Nanobody design against N-(5'-phosphoribosyl)anthranilate isomerase

The target is N-(5'-phosphoribosyl)anthranilate isomerase, an enzyme of tryptophan biosynthesis, from the PVC group of bacteria. Its sequence, which may represent a single domain, is: MKPFVKICGLCSAEDVAAVAARQPDAIGFVFWPKSKRNVAAAEVADWTRALPSSIAKVGVFVDDSAEEIARTAATAGLDVIQLHGFSNDWKNCETFFQSLEKGAENFPIIGKRSWKVWQVVHLTKDETAVGPCDRVDAFLLDSYSAESPGGTGRVCDWVAAREFVERSKKPVLLAGGLTPENVGEALRQVHPWGVDVSSGVEIAPGKKDIRKVTSFIEQCRSL

The binder is a nanobody (VHH) with the starting sequence: QVQLQESGGGLVQAGGSLRLSCAASGRISNLFSMGWYRQAPGKERELVATIKPFPGEDYADSVRGRFTIARDNAKNTVYLQMNSLNPEDTAVYYCNAEVYDRELLELVDYWGQGTQVTVSS

Backbone model:
């Protein structure tokens, strides 16, 4: 089975077009003002309108309300809401989905009832974070811990990631510190359903290196 | 689009063994998991065991240690070895496959038609 490949943190029409030509399974956009990769929903709408349906459009959200998320997702033409970080709404998994459904009623999408939701899970030894929600459609494992902001790109959490993947009833994407040089090993050790990369295929924050993007995808699709 | 062919059910005395088999065919390139569920008369369908294309088996508590799930990836076939059977194991056993649909962005369940397992006392 070929892994699902997501390229995240797209910030310009030029990078969106160049990355889409390499046919990843998904392209991600960050809707968080503190991010160097932050984008506006109206800009993303122009870019996603031109994308084929074979490329999933993923929005990354950190601390927005479910109503704000629904408004942004509808405006930007997203297929997936990726919840990154911790917010009051998702402390209660059921309450978040109820709020998202209400927000979706205000922004109906022709031919689509609701967005898919992916939950970011941080693997830590001291389990104080919100645990996996049964209602989400996939998990995304970030190898960075809350106690080490900014992450490390370390591979030491891959044992824990593999154990999570083995027990998961949902598809699991592996993220955090992936590069063209290490993704092959990550796939062999973790057996994730998919992978997510952002800075590992960039020239600079928010600027993709298409050669690295191409190499990353090739490593994921080679035997 | 996905077809599941089950075999191996039947009648067995308590303490006996049976081996169920399920072969998957069709559009299975995005196969996420395979497994077995069972449904006794008047009860809801319940998970028995699941397995992924890589190491990753899970069992219901009621069968742990007695049942073993295994996969032949080359044949896309899963097996359920059922040992130390008791009358409470009597049910219709259903093969399940979960396949990821990249357009729907979700796992889609496929089911076999079921095979009867009857354990007499």
């Amino acid at each position: 089975m070929k892994p699902f490949v997501k390229i995240c943190g797209l910030c310009s029409a030029e990078d969106v077009a160049a990355v889409a030509a390499r046919q990843p399974d998904a392209i991600g956009f960050v809707f968080w003002p503190k991010s160097k990769r932050n984008v506006a929903a109206a800009e993303v709408a122009d870019w996603t309108r031109a994308l084929p349906s074979s490329i999933a459009k993923v929005g990354v959200f950190v601390d927005d309300s479910a109503e704000e998320i629904a408004r942004t997702a509808a405006t930007a033409g997203l297929d997936v809401i990726q919840l990154h970080g911790f917010s009051n709404d998702w402390k209660n998994c059921e309450t978040f989905f109820q709020s998202l459904e209400k927000g979706a009623e205000n922004f109906p999408i022709i031919g689509k009832r609701s967005w898919k939701v992916w939950q970011v899970v941080h693997l830590t030894k001291d389990e104080t974070a919100v645990g996996p929600c049964d209602r989400v459609d996939a998990f995304l494992l970030d190898s960075y811990s809350a106690e080490s902001p900014g992450g490390t790109g370390r591979v030491c959490d891959w044992v824990a990631a593999r154990e999570f993947v083995e027990r998961s009833k949902k598809p699991v994407l592996l993220a955090g510190g992936l590069t063209p040089e290490n993704v092959g090993e990550a796939l062999r050790q973790v057996h994730p359903w998919g992978v997510d990369v952002s800075s590992g295929v960039e020239i600079a924050p928010g600027k993709k290196d298409i050669r690295k993007v191409t190499s990353f995808i090739e490593q994921c699709r080679s035997l | 689009q996905v077809q599941l062919q089950e075999s191996g059910g039947g009648l067995v005395q308590a303490g006996g063994s049976l081996r169920l088999s399920c072969a998957a065919s069709g559009r299975i390139s995005n196969l996420f998991s395979m497994g077995w569920y069972r449904q006794a008369p008047g009860k809801e369908r319940e998970l028995v065991a699941t397995i992924k294309p890589f190491p990753g088996e899970d069992y219901a508590d009621s069968v742990r240690g007695r049942f073993t799930i295994a996969r032949d990836n080359a044949k896309n076939t899963v097996y359920l070895q059922m040992n130390s059977l008791n009358p409470e194991d009597t049910a219709v056993y259903y093969c399940n496959a979960e396949v990821y649909d990249r357009e729907l962005l979700e796992l889609v369940d496929y089911w076999g038609q079921g095979t009867q397992v009857t354990v007499s006392s």

Numbering runs sequentially along each chain and follows no antibody scheme. The site on the target combines nonpolar residues, including F4, A56, P171 and W193, with charged ones such as D25 and K116, and extends to the end of a helix around E166. All structures and binding outcomes described here are inferred by computation, and none has been measured.

In the starting model, binder F32 in CDR1 rests against target K169, K170 and P171. In CDR2, K52 hydrogen-bonds to the target backbone at E166 and S168, and F54 meets target V165 and H191. CDR3 covers target F4, A56, P171 and W193, while its R102 and E106 form salt bridges with target D25 and K116, respectively. Each candidate is made from, and compared with, the best design so far, called the current lead.

1. With L31->I + G56->Y + Y100->V + E103->R, predicted affinity is higher, and this candidate becomes the current lead. In CDR3, E103 has no steady partner, whereas R103 forms a salt bridge with target D79. V100 keeps the tyrosine's contacts with target P171 and W193 but leaves F4. Binder L105 moves off target A56, and binder L104 settles against target A56, D79 and K116. In CDR2, Y56 lies along target R167, where glycine only grazes E166, while binder position 31 stays marginal. Better charge pairing and added packing may both help, but no single change can be credited.

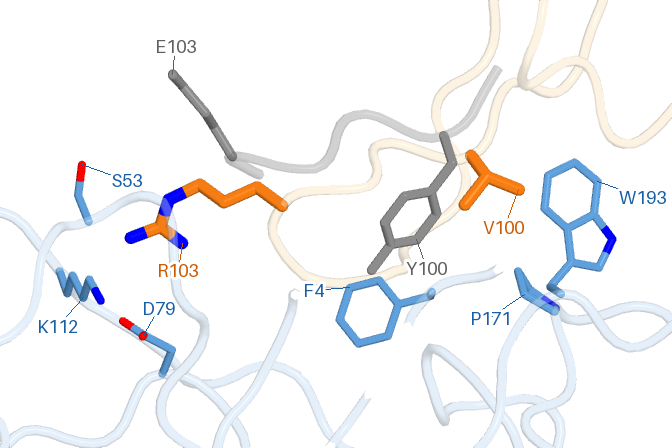
Y100->V and E103->R near target F4, D79, P171 and W193, with old side chains in gray, new ones in orange and target residues in blue. Only one of the repeated predictions is pictured each time, with dashes for its possible hydrogen bonds; the text follows the consensus of the predictions, so the two can differ.

2. The candidate Y56->N + R103->P + E106->N + L107->A underperforms the current lead in silico. P103 trades the salt bridge to target D79 for contact with F4 and S54 to A56, and A107 gives up the leucine's hold on target K170 and P171. N56 shifts from target R167 to E166, hydrogen-bonding to its backbone. N106 touches target K116 and D137 without a salt bridge. The new contacts apparently fail to repay the losses.

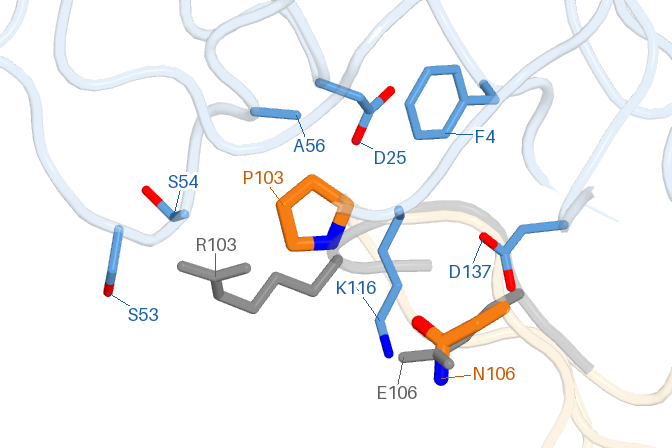
R103->P and E106->N, with target F4, S54, A56, K116 and D137.

3. For F32->V + F54->W + L104->W + E106->V, predicted affinity is much lower. The complex cannot be modelled reliably, so only the old contacts offer guidance. Binder F32 covers target K169 to P171 and W193, binder F54 meets target R162, E166 and H191, and binder L104 fits among target A56, D79, V80 and K116. Shrinking the first side chain while enlarging the others could leave a gap in one place and crowding elsewhere.

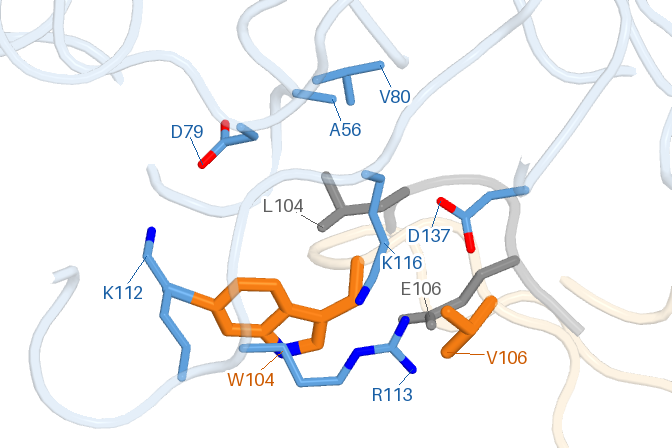
L104->W and E106->V, with target A56, D79, V80, K116 and D137.

4. The single CDR3 change L105->V lowers predicted affinity. Leucine reaches target F4, W118 and L173, all on strands. Valine keeps F4 and W118 but exchanges L173 for the target loop residues P171 and W193. Binder F32 also loses target W193, and gains elsewhere, including a salt bridge from binder D58 to target K169, do not compensate. Leucine's longer reach probably suits this surface better.

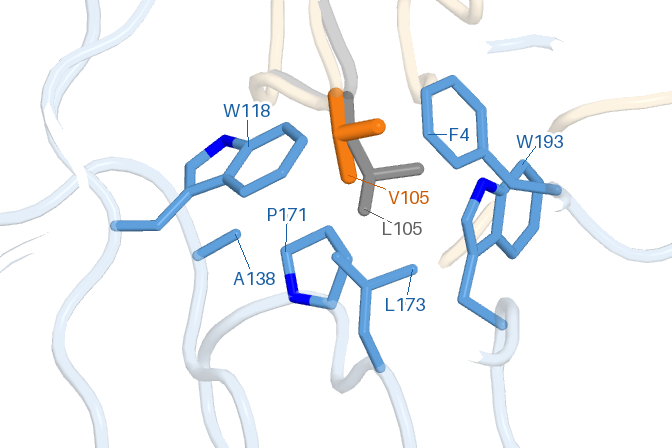
L105->V among target F4, W118, P171, L173 and W193.

5. Carrying V100->F, the nanobody underperforms in silico. Phenylalanine adds target F4 to valine's contacts with P171 and W193, but the binder shifts. Its R103 loses the salt bridge to target D79, its F32 leaves target W193, and its F54 leaves target E166. Binder L105 returns to target A56, as in the starting design with Y100. This parallel suggests that an aromatic ring here displaces neighbouring interactions.

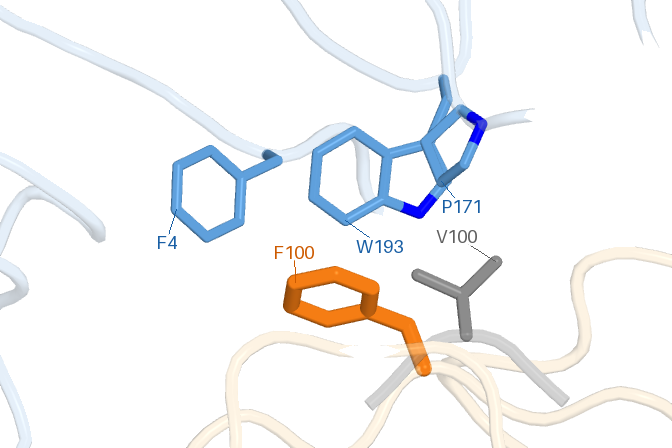
V100->F beside target F4, P171 and W193.

6. Combining F54->N + V100->G + L104->M + L105->I gives a far lower predicted affinity. No dependable binding geometry emerges. Glycine removes the side chain that meets target P171 and W193, and asparagine replaces the ring beside target H191. Both leucine replacements remain hydrophobic but present different shapes to the target's strands. A cumulative loss of fit is plausible.

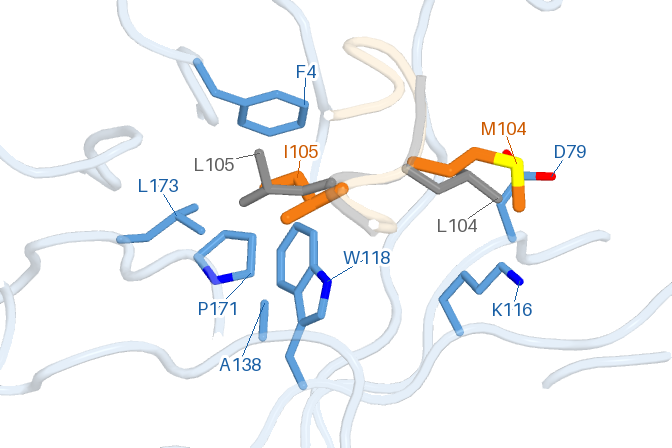
L105->I and L104->M, with target F4, D79, K116, W118 and L173.

7. With E106->T in CDR3, the candidate outperforms the current lead in silico and replaces it. Glutamate forms a salt bridge with target K116 but also lies near the negatively charged target D137. Threonine touches both while carrying no charge. Relief of repulsion seems to outweigh the lost ion pair, which illustrates why a salt bridge should be judged together with its neighbours.

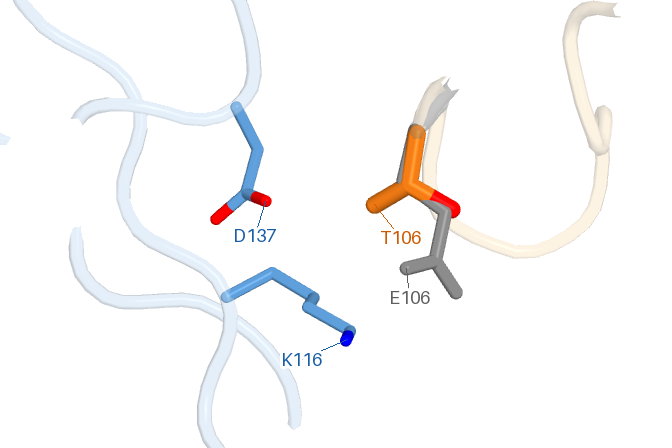
E106->T next to target K116 and D137.

8. The set N30->R + F32->Y + V100->T + T106->V underperforms by a wide margin in silico. Its placement on the target is uncertain. In the current lead, N30 is peripheral, while F32 and V100 both lean on target P171 and W193. Their replacements each bring a hydroxyl group to this largely nonpolar patch, which may be costly to bury, although neither change is tested alone.

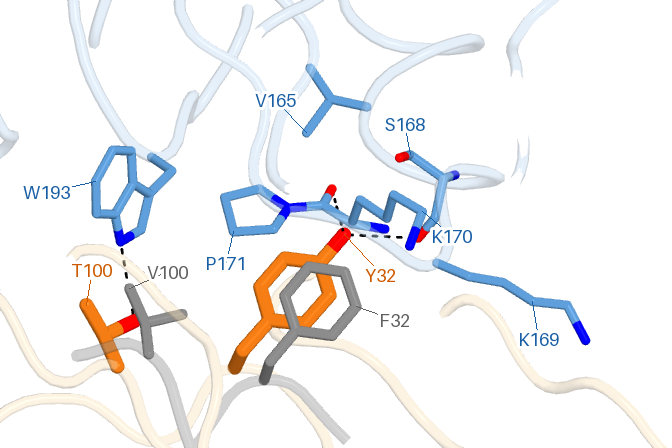
F32->Y and V100->T, with target K169, K170, P171 and W193.

9. After L104->I alone, predicted affinity is much lower. Leucine contacts target A56, D79, V80 and K116 and makes a backbone hydrogen bond to target W118. Isoleucine retains only K116, and a new hydrogen bond from binder T106 to target D137 does not rescue it. Because the two side chains are isomers, shape is the likely cause: branching next to the backbone may keep this CDR3 residue from seating.

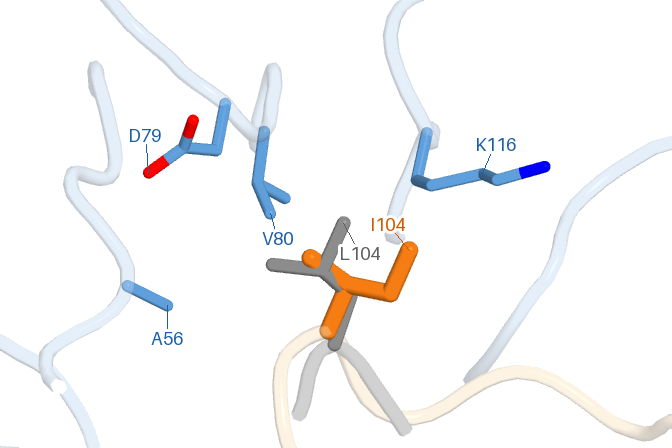
L104->I beside target A56, D79, V80 and K116.

10. The changes N30->D + Y56->V + L104->K + L107->N sharply lower predicted affinity. Without a trustworthy model of the complex, the new contacts are unknown. Lysine might pair with target D79, but it would also bring charge near the target's nonpolar A56 and V80 and positive K116. Binder Y56 and L107 give way to residues that probably cover target R167, K170 and P171 less well.

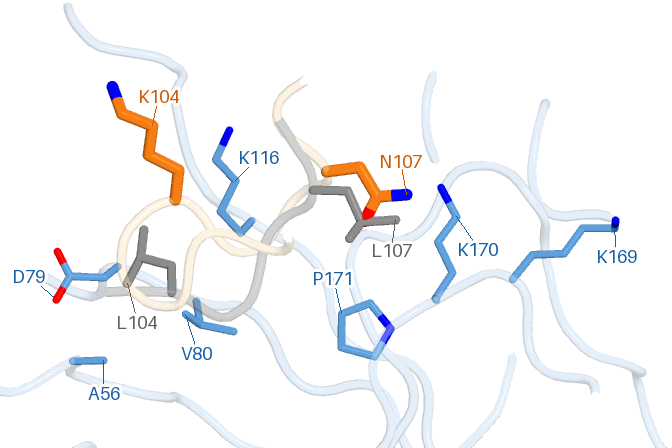
L104->K and L107->N laid onto the current lead's pose, with target A56, D79, V80, K116, K170 and P171.

11. A candidate bearing N30->T + I31->K + R103->Q + L107->D greatly underperforms in silico. It cannot be positioned with confidence. The CDR1 residues being replaced only skim the target, so suspicion falls more on CDR3. Glutamine cannot reproduce the salt bridge from binder R103 to target D79, and aspartate puts a charge where leucine lies against target K170 and P171.

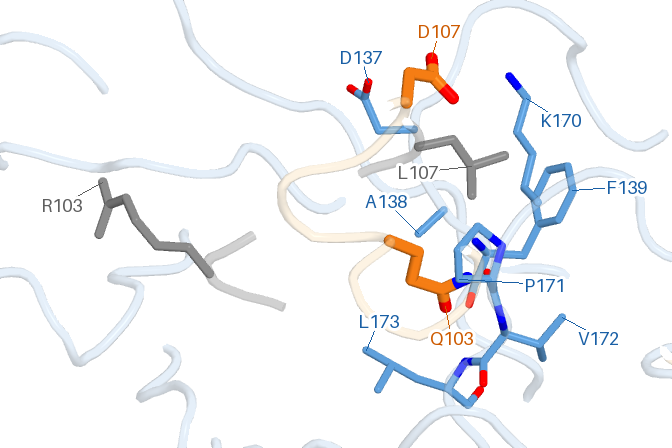
R103->Q and L107->D overlaid on the current lead's pose, with target D137, K170, P171 and L173.

12. With R102->P in CDR3, predicted affinity is lower. Arginine hydrogen-bonds to the backbone of target K2 and pairs with target D25, whereas proline merely brushes target M1 and F4. Binder L104 also loses target V80, and binder L105 loses target W118. The arginine may therefore help hold the loop in place, though proline's constrained backbone could itself disturb it.

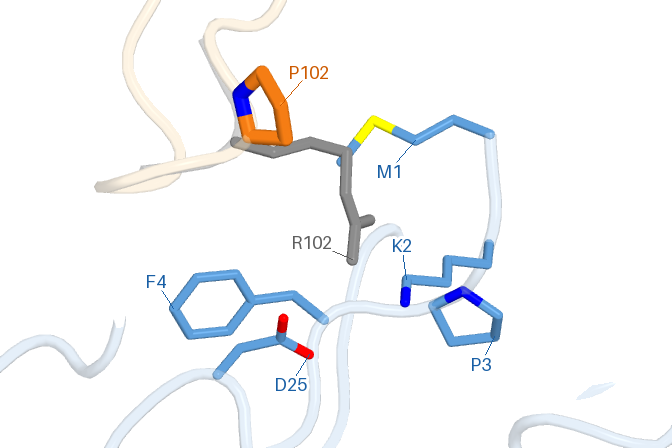
R102->P near target M1, K2, P3, F4 and D25.

13. The combination N30->D + E57->A + L104->I + T106->V underperforms heavily in silico. No reliable arrangement of the chains is found. Binder N30 and E57 have little or no target contact in the current lead, and valine removes the threonine hydroxyl near target K116 and D137. L104->I is very damaging alone in candidate 9 and could be sufficient explanation.

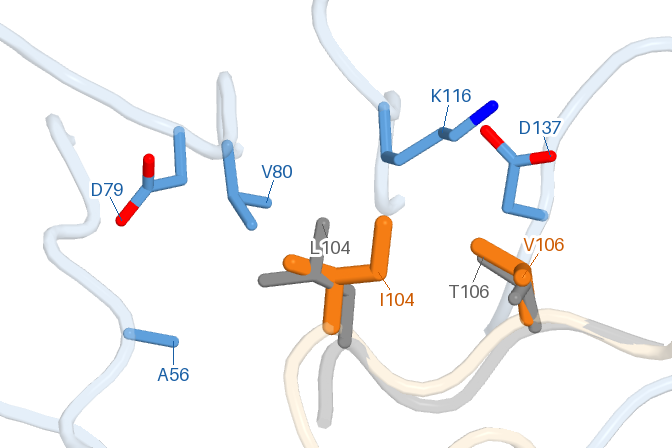
L104->I and T106->V, with target A56, D79, V80, K116 and D137.

14. For F32->P + F54->H + Y56->M + R103->I, predicted affinity is far lower. The binding mode is unresolved, but the changes affect contacts in every CDR. Proline removes the ring covering target P171 and W193, the CDR2 changes alter the partners of target H191 and R167, and isoleucine cannot pair with target D79. Their individual costs cannot be separated.

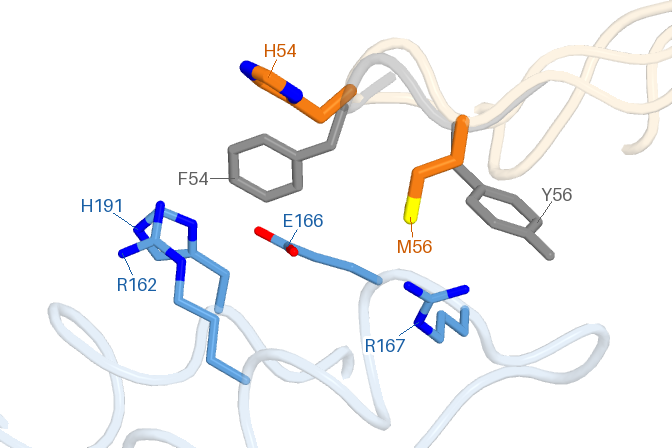
F54->H and Y56->M placed on the current lead's pose, with target R162, E166, R167 and H191.

15. With F54->S + Y56->A + V100->H + T106->V, the nanobody strongly underperforms in silico. Its modelled contacts are too uncertain to interpret. Serine and alanine strip CDR2 of the rings that meet target H191 and R167. Histidine adds bulk and polarity beside target P171 and W193, possibly repeating the difficulty seen with phenylalanine at binder position 100.

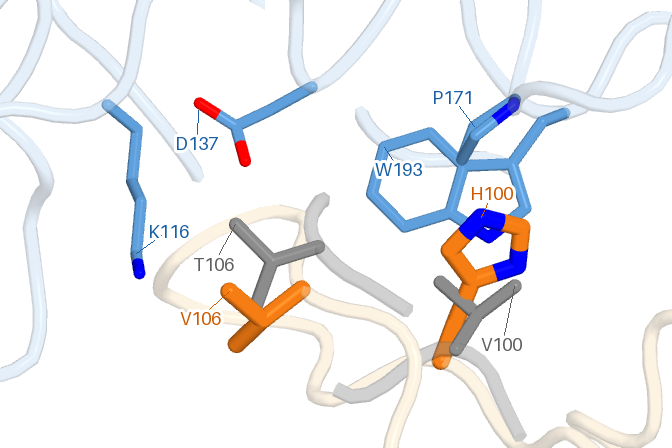
V100->H and T106->V, with target K116, D137, P171 and W193.

16. The CDR1 change I31->Y leaves predicted affinity about the same, and the current lead is kept. Both side chains make only glancing contact with target W193, consistent with a position at the edge of the interface that has room for a larger residue.

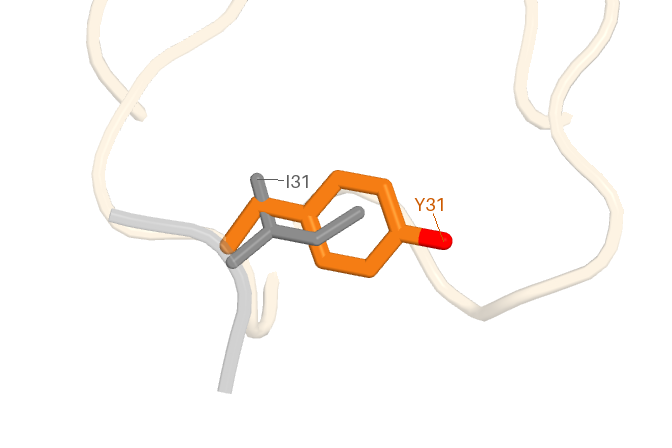
I31->Y, with no target residue close enough to be drawn.

The best design overall is candidate 7, which carries L31->I + G56->Y + Y100->V + E103->R + E106->T. Its predicted affinity is much higher than that of the starting nanobody, and its interface is modelled with moderate confidence. Its sequence is: QVQLQESGGGLVQAGGSLRLSCAASGRISNIFSMGWYRQAPGKERELVATIKPFPYEDYADSVRGRFTIARDNAKNTVYLQMNSLNPEDTAVYYCNAEVVDRRLLTLVDYWGQGTQVTVSS

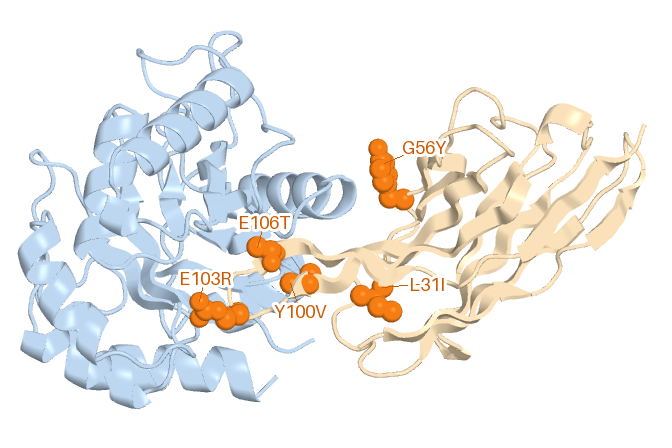
The final complex, with the target in pale blue, the binder in pale orange and side chains that differ from the start as orange spheres.

Against this target, the predictions favor a CDR3 that combines closely fitted aliphatic side chains with positive charges. Leucine is preferred at binder position 104, among target A56, D79, V80 and K116, and at 105, against target F4, W118, P171 and L173. A compact valine at 100 suits target P171 and W193. Arginines at binder 102 and 103 pair with target D25 and D79, while neutral threonine at 106 suits the mixed charges of target K116 and D137.

The binder's aromatic F32, F54 and Y56, nonpolar L107 and hydrogen-bonding K52 complete the modelled interface, although none is tested in isolation. Binder positions 30 and 31 appear peripheral. The predictions argue against an aromatic ring at 100, proline at 102, beta-branched replacements at 104 or 105, and negative charge at 106.